# Mutating a minibinder against a Fodinibius rhodanese-like protein

The target is a rhodanese-like domain-containing protein from Fodinibius.

Target sequence: MQRISATHLHDRMTSENRPVLINALSEEAFEAKRIPGSINITEHNLECATNVIPDKDQDIVVYCANADCDASPKLAEKLTEMGYNNVWDFEEGLAGWRSEGYRLTGTDVS

Starting binder sequence: NFEEYSESQREKMRRVLRILMKRVVIIYEEYGDDIDEDEVFQMARRLLNRLAGGSFSDETKRFILRNVKIYIQYEFSNARQEREEQQ

A model of the two together, with the target as the first chain:
């Protein structure tokens, strides 16, 4: 399992080589608070990935709430099993992103 | 579940999905910042109902629309982020 830090992810998201950023939390949690540029895919709608991300060589980063959250590493593992070749886990998730002072978006963000 | 469908039905669903995703891009190109994601979703939902008539169950339509919603998230979030960075 490949891992990426908050600062490296932030640099990637502001570059020409932006990965597809997947929030593995519930739709409710995603709408409330997320990293800008995220899309919402969970194990319950995982089949959507093949339709939305047809390129198996696309760089993908998955995250959830914090380092104790298992949703992102589990989803990253399932994406790899589906044939995606460049899947990364942003293990620190929303907590790590916020800890670096980076912007979040959503209905609960002031 | 997508796997519960016959291969013929899955191919029809994929074809309709591709049409809807292409339509999402066209809507964004036409309206730009003047339209929000929910309105794009409703336009896509109306097009699905027109294309499918009665040939898809409500469950099948919901499955297709989940895919469209995620695609809208991708297209509009990335486009808005790119525009902000250019300024």
């Amino acid at each position: 399992m490949q891992r990426i830090s908050a600062t490296h992810l932030h640099d990637r998201m502001t570059s020409e080589n932006r990965p597809v950023l997947i929030n593995a939390l519930s739709e409710e949690a995603f709408e409330a608070k997320r990293i800008p540029g995220s899309i919402n895919i969970t194990e319950h709608n995982l089949e959507c990935a093949t339709n939305v991300i047809p390129d198996k060589d696309q760089d993908i980063v998955v995250y959830c709430a914090n380092a104790d959250c298992d949703a992102s590493p589990k989803l990253a593992e399932k994406l790899t099993e589906m044939g995606y070749n460049n899947v990364w886990d942003f293990e620190e998730g929303l907590a790590g992103w916020r800890s670096e002072g980076y912007r979040l978006t959503g209905t609960d963000v002031s | 579940n997508f796997e519960e469908y016959s291969e013929s039905q899955r191919e029809k669903m994929r074809r309709v999905l591709r049409i809807l995703m292409k339509r999402v891009v066209i809507i964004y190109e036409e309206y730009g910042d003047d339209i929000d994601e929910d309105e794009v979703f409703q336009m896509a939902r109306r097009l699905l109902n027109r294309l499918a008539g009665g040939s898809f169950s409500d469950e099948t339509k919901r499955f297709i629309l989940r895919n469209v919603k995620i695609y809208i998230q991708y297209e509009f979030s990335n486009a808005r982020q790119e525009r902000e960075e250019q300024q």

All structures and binding outcomes here are computed predictions, not experimental measurements.

## 1. F56L and F63W

The binder's F56 sits in a loop with no lasting hold on the target, while F63, in helix 3, rests against target E47. Against the starting design, F56L with F63W is predicted to make a better binder, and this mutant becomes the best design so far.

L56 still makes no stable contact, but W63 forms a hydrogen bond to E47. Tryptophan has a ring NH that phenylalanine lacks, which plausibly explains the gain, although the two replacements are not tested separately.

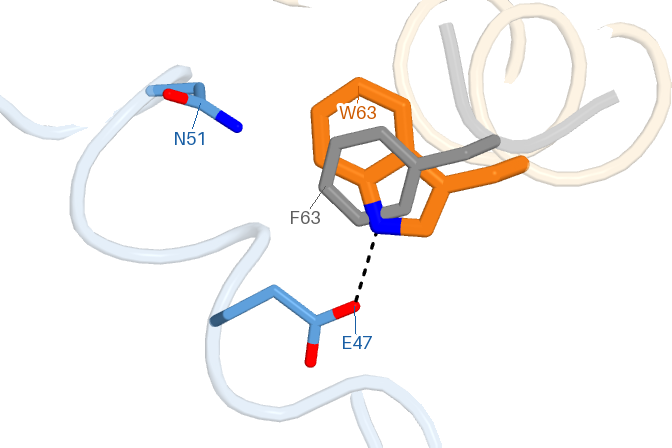
F63W near target E47 and N51, with the old side chain in gray, the new one in orange and target residues in blue. These views use one predicted model apiece and draw its polar contacts as dashes; the text goes by what most predictions agree on, which may be fewer bonds.

## 2. E85D

E85, near the end of the binder's helix 3, only grazes target S15. By the model's reckoning, the E85D mutant binds about as well as the best design so far, and it is not kept. The shorter aspartate loses that contact, which probably contributes little.

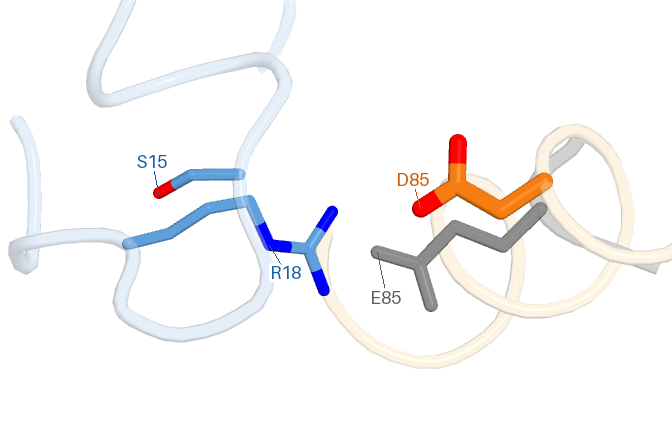
E85D with target S15 and R18.

## 3. L17F and K69Q

L17, in the binder's helix 1, lies against target N51, and K69, in helix 3, forms salt bridges with target E27 and E31. With L17F and K69Q, the prediction comes out worse than for the best design so far, so both are dropped.

F17 still meets N51, but the neutral Q69 hardly reaches the glutamates. The binder's R66 now pairs with E27 and hydrogen-bonds to target N40, evidently without making up the loss. The missing charge at 69 is the natural suspect, though the bulkier F17 may contribute.

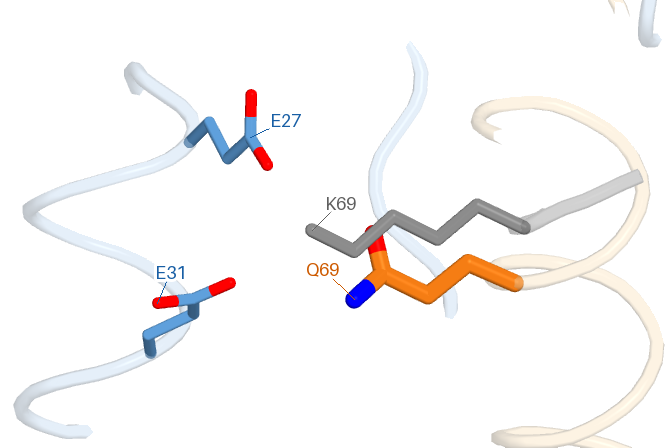
K69Q with target E27 and E31.

## 4. E82T

The binder's E82, late in helix 3 and without a persistent target contact, is changed to threonine. The predicted outcome is essentially no change, and E82 stays. T82 does not engage the target either, so the charge here probably matters little.

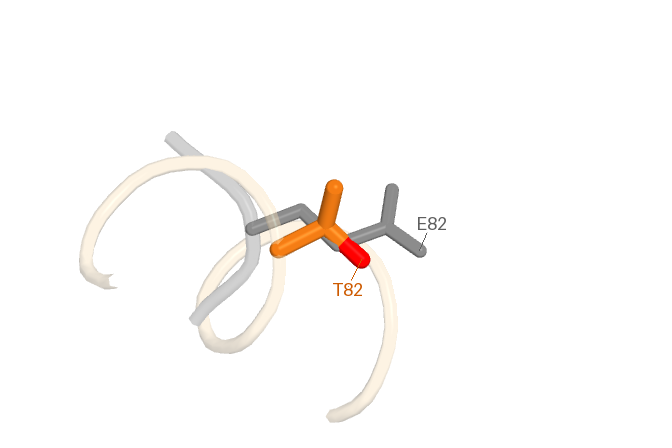
E82T, with no target residue near enough to draw.

## 5. Y74W

Y74, in the binder's helix 3, leans on target V52. Relative to the best design so far, Y74W weakens the predicted association and is discarded.

W74 contacts target V20 instead of V52. Both are hydrophobic partners, so the trouble is probably shape: the larger ring system may not fit where tyrosine does.

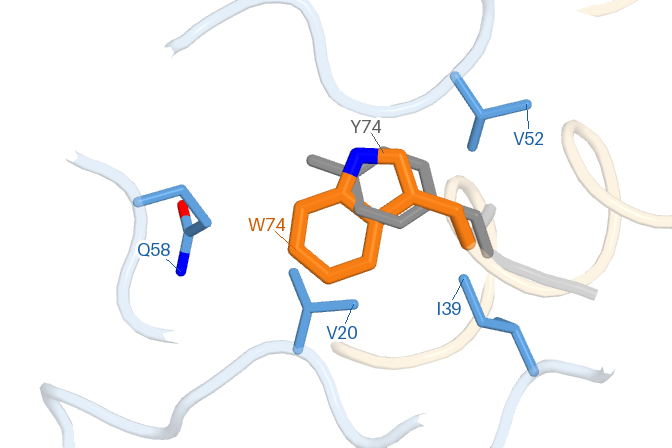
Y74W with target V20, I39, V52 and Q58.

## 6. S77N and Q81R

In the binder's helix 3, S77 sits against target G37, and Q81 touches and hydrogen-bonds to target R18. S77N with Q81R is predicted to leave binding about level with the best design so far, and neither is adopted.

N77 adds a hydrogen bond to the G37 backbone. R81 stays against R18 but trades its hydrogen bond for a close approach of positive charges. A gain and a penalty may cancel, or both may be small.

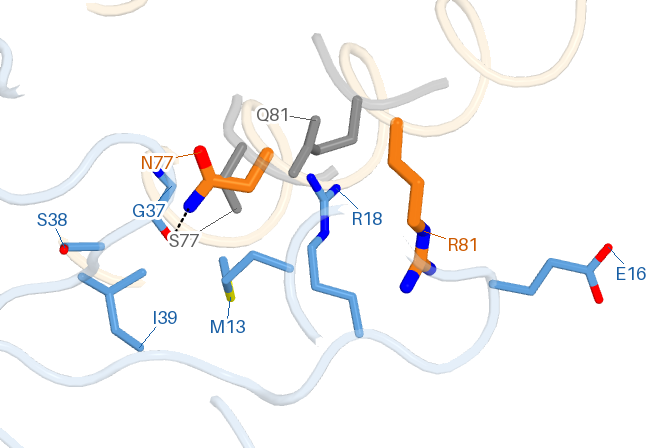
S77N and Q81R with target residues including E16, R18, G37 and I39.

## 7. N67E and N78Y

The binder's N67 lies on target C48 and hydrogen-bonds to target N51, while N78, further along helix 3, just brushes target R18. The model rates the mutant with N67E and N78Y a weaker binder than the best design so far, and it is set aside.

E67 stays on C48 and hydrogen-bonds to its backbone, but the bond to N51 is gone. Y78 remains marginal. The lost bond and a new negative charge near target E47 could explain the decline, though the pair cannot be separated.

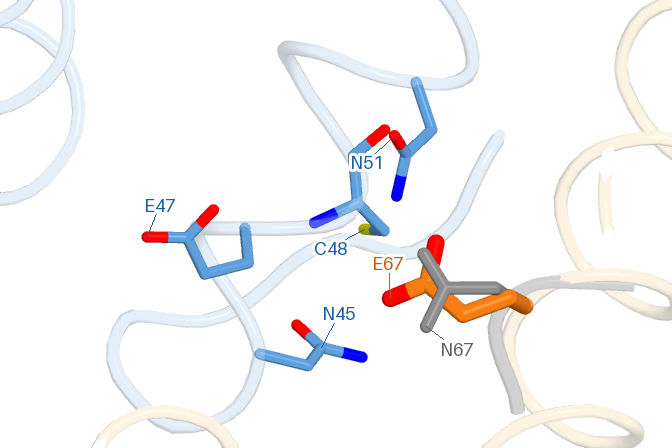
N67E with target N45, E47, C48 and N51.

## 8. W63K and Q73W

The binder's W63 hydrogen-bonds to target E47. Q73, in the middle of helix 3, lies against target F30 and I39 and hydrogen-bonds to the backbone of target N40. For W63K with Q73W, the prediction is far worse than for the best design so far, and the mutant is rejected.

The model cannot place this binder reliably, so there are no new contacts to interpret. Tryptophan may be unable to reproduce glutamine's fit and backbone bond, but losing the ring at 63 could also hurt.

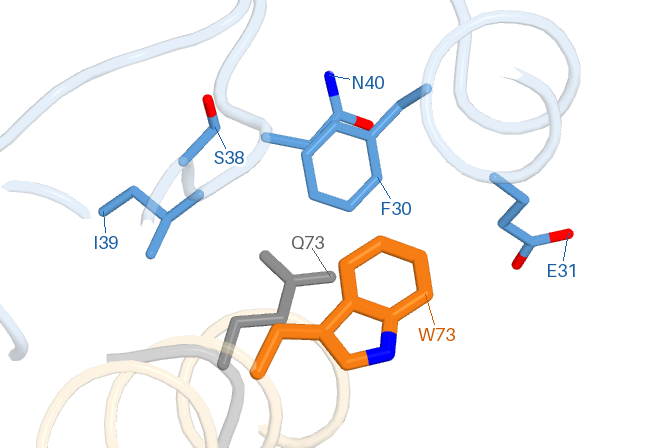
Q73W with target F30, E31, S38, I39 and N40.

## 9. L17A and R66A

Two binder side chains are trimmed to alanine: L17, which contacts target N51, and R66, which lies against target N45 from helix 3. Predicted binding declines, and neither replacement is retained.

A17 scarcely reaches N51, and A66 only skims target C48. The binder's own R18 now touches and hydrogen-bonds to N51, but apparently does not compensate. Lost contact surface at either or both positions is the likely cost.

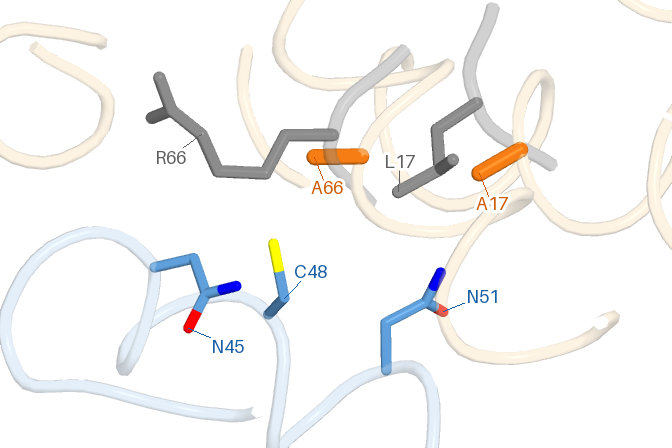
R66A and L17A with target N45, C48 and N51.

## 10. N67V and I70H

The binder's N67 contacts target C48 and N51, and I70, a turn further on, nestles among target I39, I41, C48 and V52. Relative to the best design so far, N67V with I70H greatly weakens the predicted association, and both are abandoned.

No trustworthy binding mode emerges. Valine cannot make asparagine's hydrogen bond to N51, and histidine brings a polar ring to a hydrophobic patch. Either could be responsible.

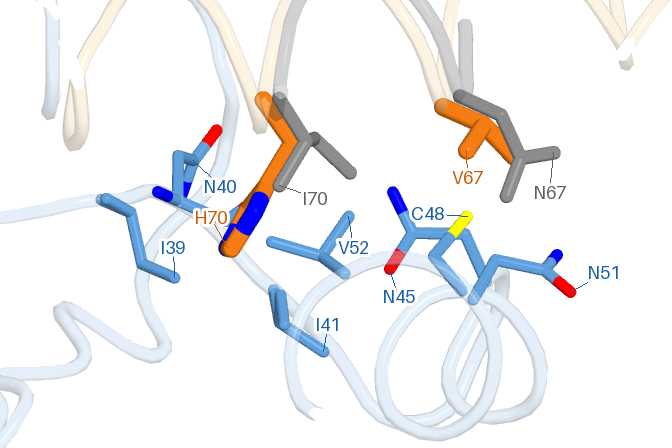
I70H and N67V, overlaid on the earlier design's pose, with target residues including I39, I41, C48, N51 and V52.

## 11. Q73N and E85D

This mutant shortens the binder's Q73, which meets target F30, I39 and the N40 backbone, and E85, which grazes target S15. Q73N with E85D is predicted to make a far poorer binder than the best design so far, and it is not kept.

The model finds no convincing placement. Since E85D alone is about neutral in mutant 2, Q73N is the likely cause. Asparagine keeps the amide but is one methylene shorter, which suggests that reach matters here.

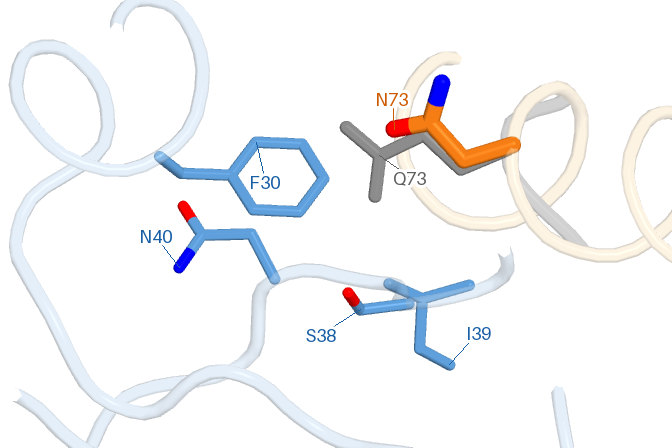
Q73N with target F30, S38, I39 and N40.

## 12. R66M and I70E

The binder's R66 rests on target N45, and I70 occupies the patch formed by target I39, I41, C48 and V52. By the model's reckoning, the mutant with R66M and I70E is a much weaker binder than the best design so far, and it is discarded.

Its position on the target is uncertain. Burying a carboxylate among hydrophobic side chains is usually costly, so I70E is the stronger suspect, though this pair alone cannot establish that.

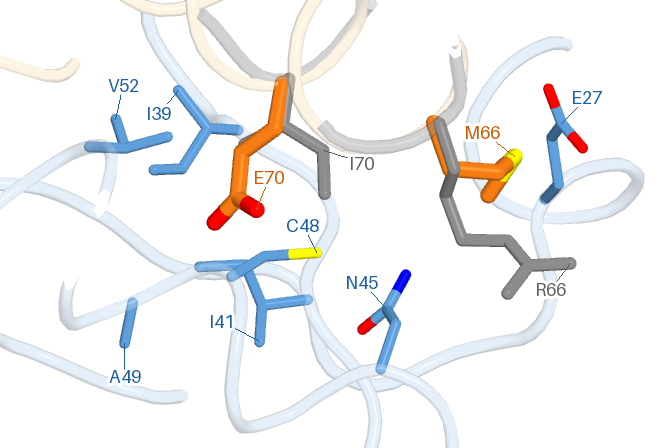
I70E and R66M, overlaid on the earlier design's pose, with target residues including I39, I41, N45, C48 and V52.

## 13. K69N

The binder's K69, which pairs with target E27 and E31, becomes asparagine. The prediction is worse than for the best design so far, so lysine stays.

The binding mode is no longer well defined. Asparagine is short and neutral and cannot form salt bridges. Together with mutant 3, this single replacement suggests that these glutamates favor a positive partner.

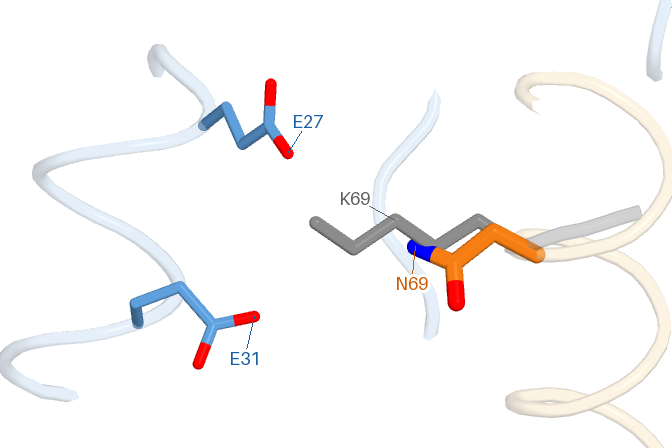
K69N with target E27 and E31.

## 14. I70L and Q81A

The binder's I70, in the hydrophobic patch, becomes leucine, and Q81, hydrogen-bonded to target R18, becomes alanine. The predicted outcome is a large improvement, and this mutant is now the best design so far.

L70 touches the same target residues as before: I39, I41, C48 and V52. A81 gives up the hydrogen bond and only brushes R18 and G37, while the binder's E84 comes to rest on target P36. Leucine may fit the patch better, and alanine may let the helix settle closer; both also favor helix formation. The contacts do not explain the size of the gain, and neither replacement can be credited alone.

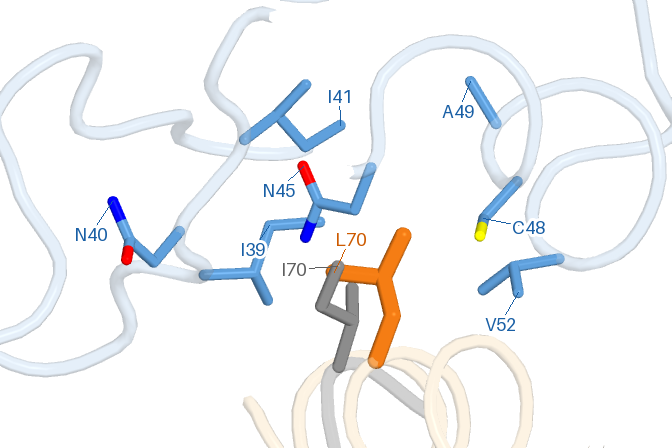
I70L with target residues including I39, I41, C48 and V52.

## 15. R66M

In this design, the binder's R66 lies across target N45 and C48. Relative to the best design so far, R66M strengthens the predicted association and is carried forward.

M66 keeps both contacts. The site probably suits a long, flexible, nonpolar side chain, which covers this surface without partly burying a charge. That fits the decline in mutant 9, which has alanine here, and points more firmly to I70E as the problem in mutant 12.

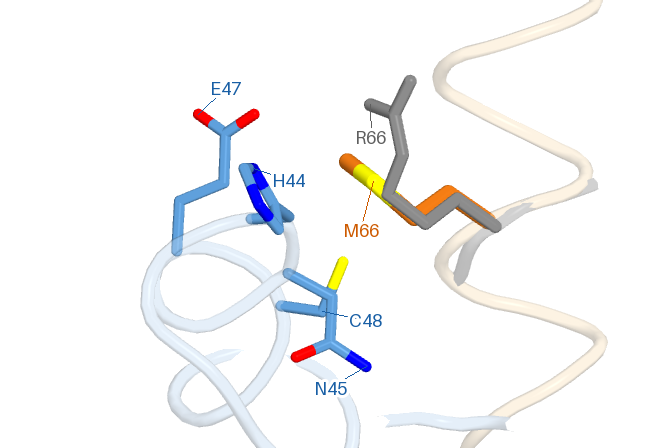
R66M with target H44, N45, E47 and C48.

## 16. K69R and Q73V

The binder's K69 now pairs with target E27, and Q73 still contacts target F30, I39 and the N40 backbone. K69R with Q73V is predicted to leave a far poorer binder than the best design so far, and both are dropped.

The model gives no dependable complex. Arginine preserves the charge, whereas valine has neither glutamine's reach nor its amide. Q73V is therefore the likelier cause, in line with the other replacements at 73, though K69R is never tested alone.

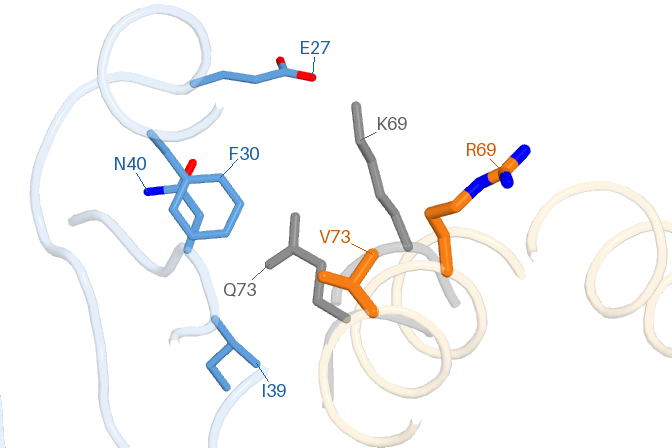
Q73V and K69R with target E27, F30, I39 and N40.

## 17. D36S

D36 lies in a binder loop and makes no regular contact with the target. The model judges the D36S mutant about as good a binder as the best design so far, and it is not adopted. S36 also stays clear of the target, which probably explains the indifference.

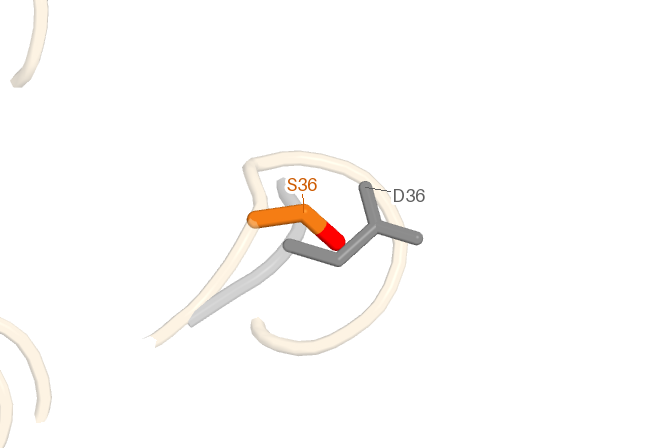
D36S, with no target residue close enough to show.

## 18. S55R and E85R

The binder's S55, in a loop, does not engage the target, and E85 now lightly touches target T14. With S55R and E85R, the prediction is roughly equivalent to that for the best design so far, which stays as it is.

R55 finds no partner. R85 lies against target E16, and the binder's R80 is no longer close to the like-charged target R34. Both shifts look favorable, but they may be too peripheral to matter.

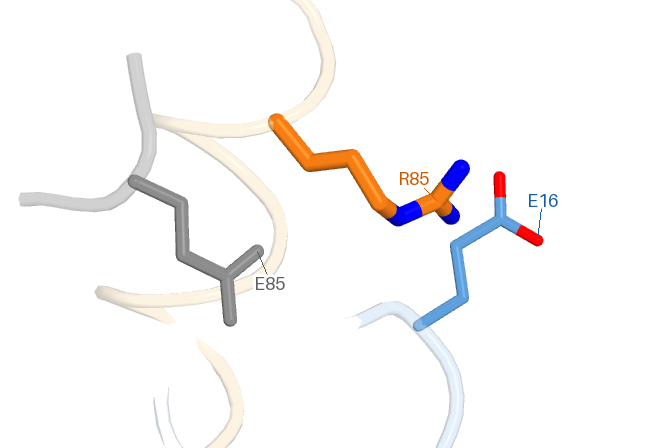
E85R with target E16, the old binder superimposed on the new pose.

## 19. F76Q

The binder's F76, in helix 3 but without a sustained target contact, is changed to glutamine. Predicted binding improves over the best design so far, and the replacement is kept.

Q76 has no stable contact either, so the effect is presumably indirect. The binder's R80 now rests on target P36 and leaves target R34, only to approach another positive residue, target R103. A small repositioning of the helix is possible, but the contacts do not clearly explain the gain.

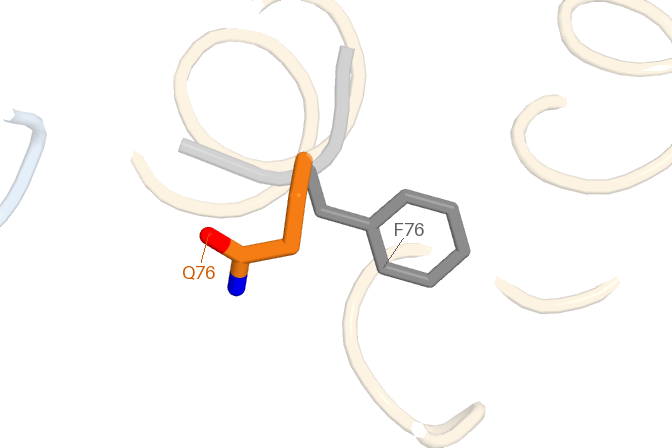
F76Q, with no target residue within drawing range.

## The final design

Mutant 19 is the best design overall, carrying F56L, F63W, R66M, I70L, F76Q and Q81A. It is predicted to bind far better than the starting design, with a confidently modelled interface.

Final binder sequence: NFEEYSESQREKMRRVLRILMKRVVIIYEEYGDDIDEDEVFQMARRLLNRLAGGSLSDETKRWILMNVKLYIQYEQSNARAEREEQQ

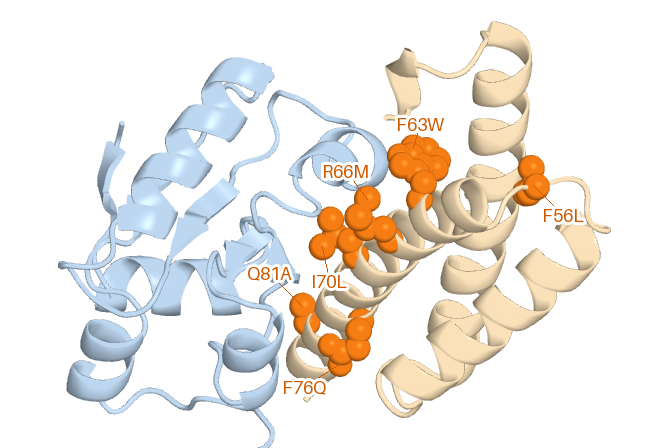
The final complex, with the target in pale blue, the binder in pale orange and side chains that differ from the start as orange spheres.

## What this target wants

The predictions favor a binder that presents one face of helix 3, supported by L17 of helix 1 against target N51. At the center, position 70 needs an aliphatic side chain for target I39, I41, C48 and V52, with leucine in the best design. The binder's Y71 and Y74 also cover V52, and methionine is preferred to arginine at 66, over target N45, E47 and C48.

Around this core, the predictions favor well-placed polar groups on the binder: Q73 reaching the target N40 backbone, K69 pairing with target E27, N67 bonding to target N51 and W63 to target E47. Alanine suffices at 81, and glutamine is favored over phenylalanine at 76. The replacements tried at binder positions 36, 55, 82 and 85 make little predicted difference.

The predictions argue against shortening Q73, removing the charge at 69 and putting tryptophan at 74. On evidence from paired replacements only, they also discourage polar or charged residues at 70, other substitutes for Q73, changes to N67 and trimming both 17 and 66 to alanine.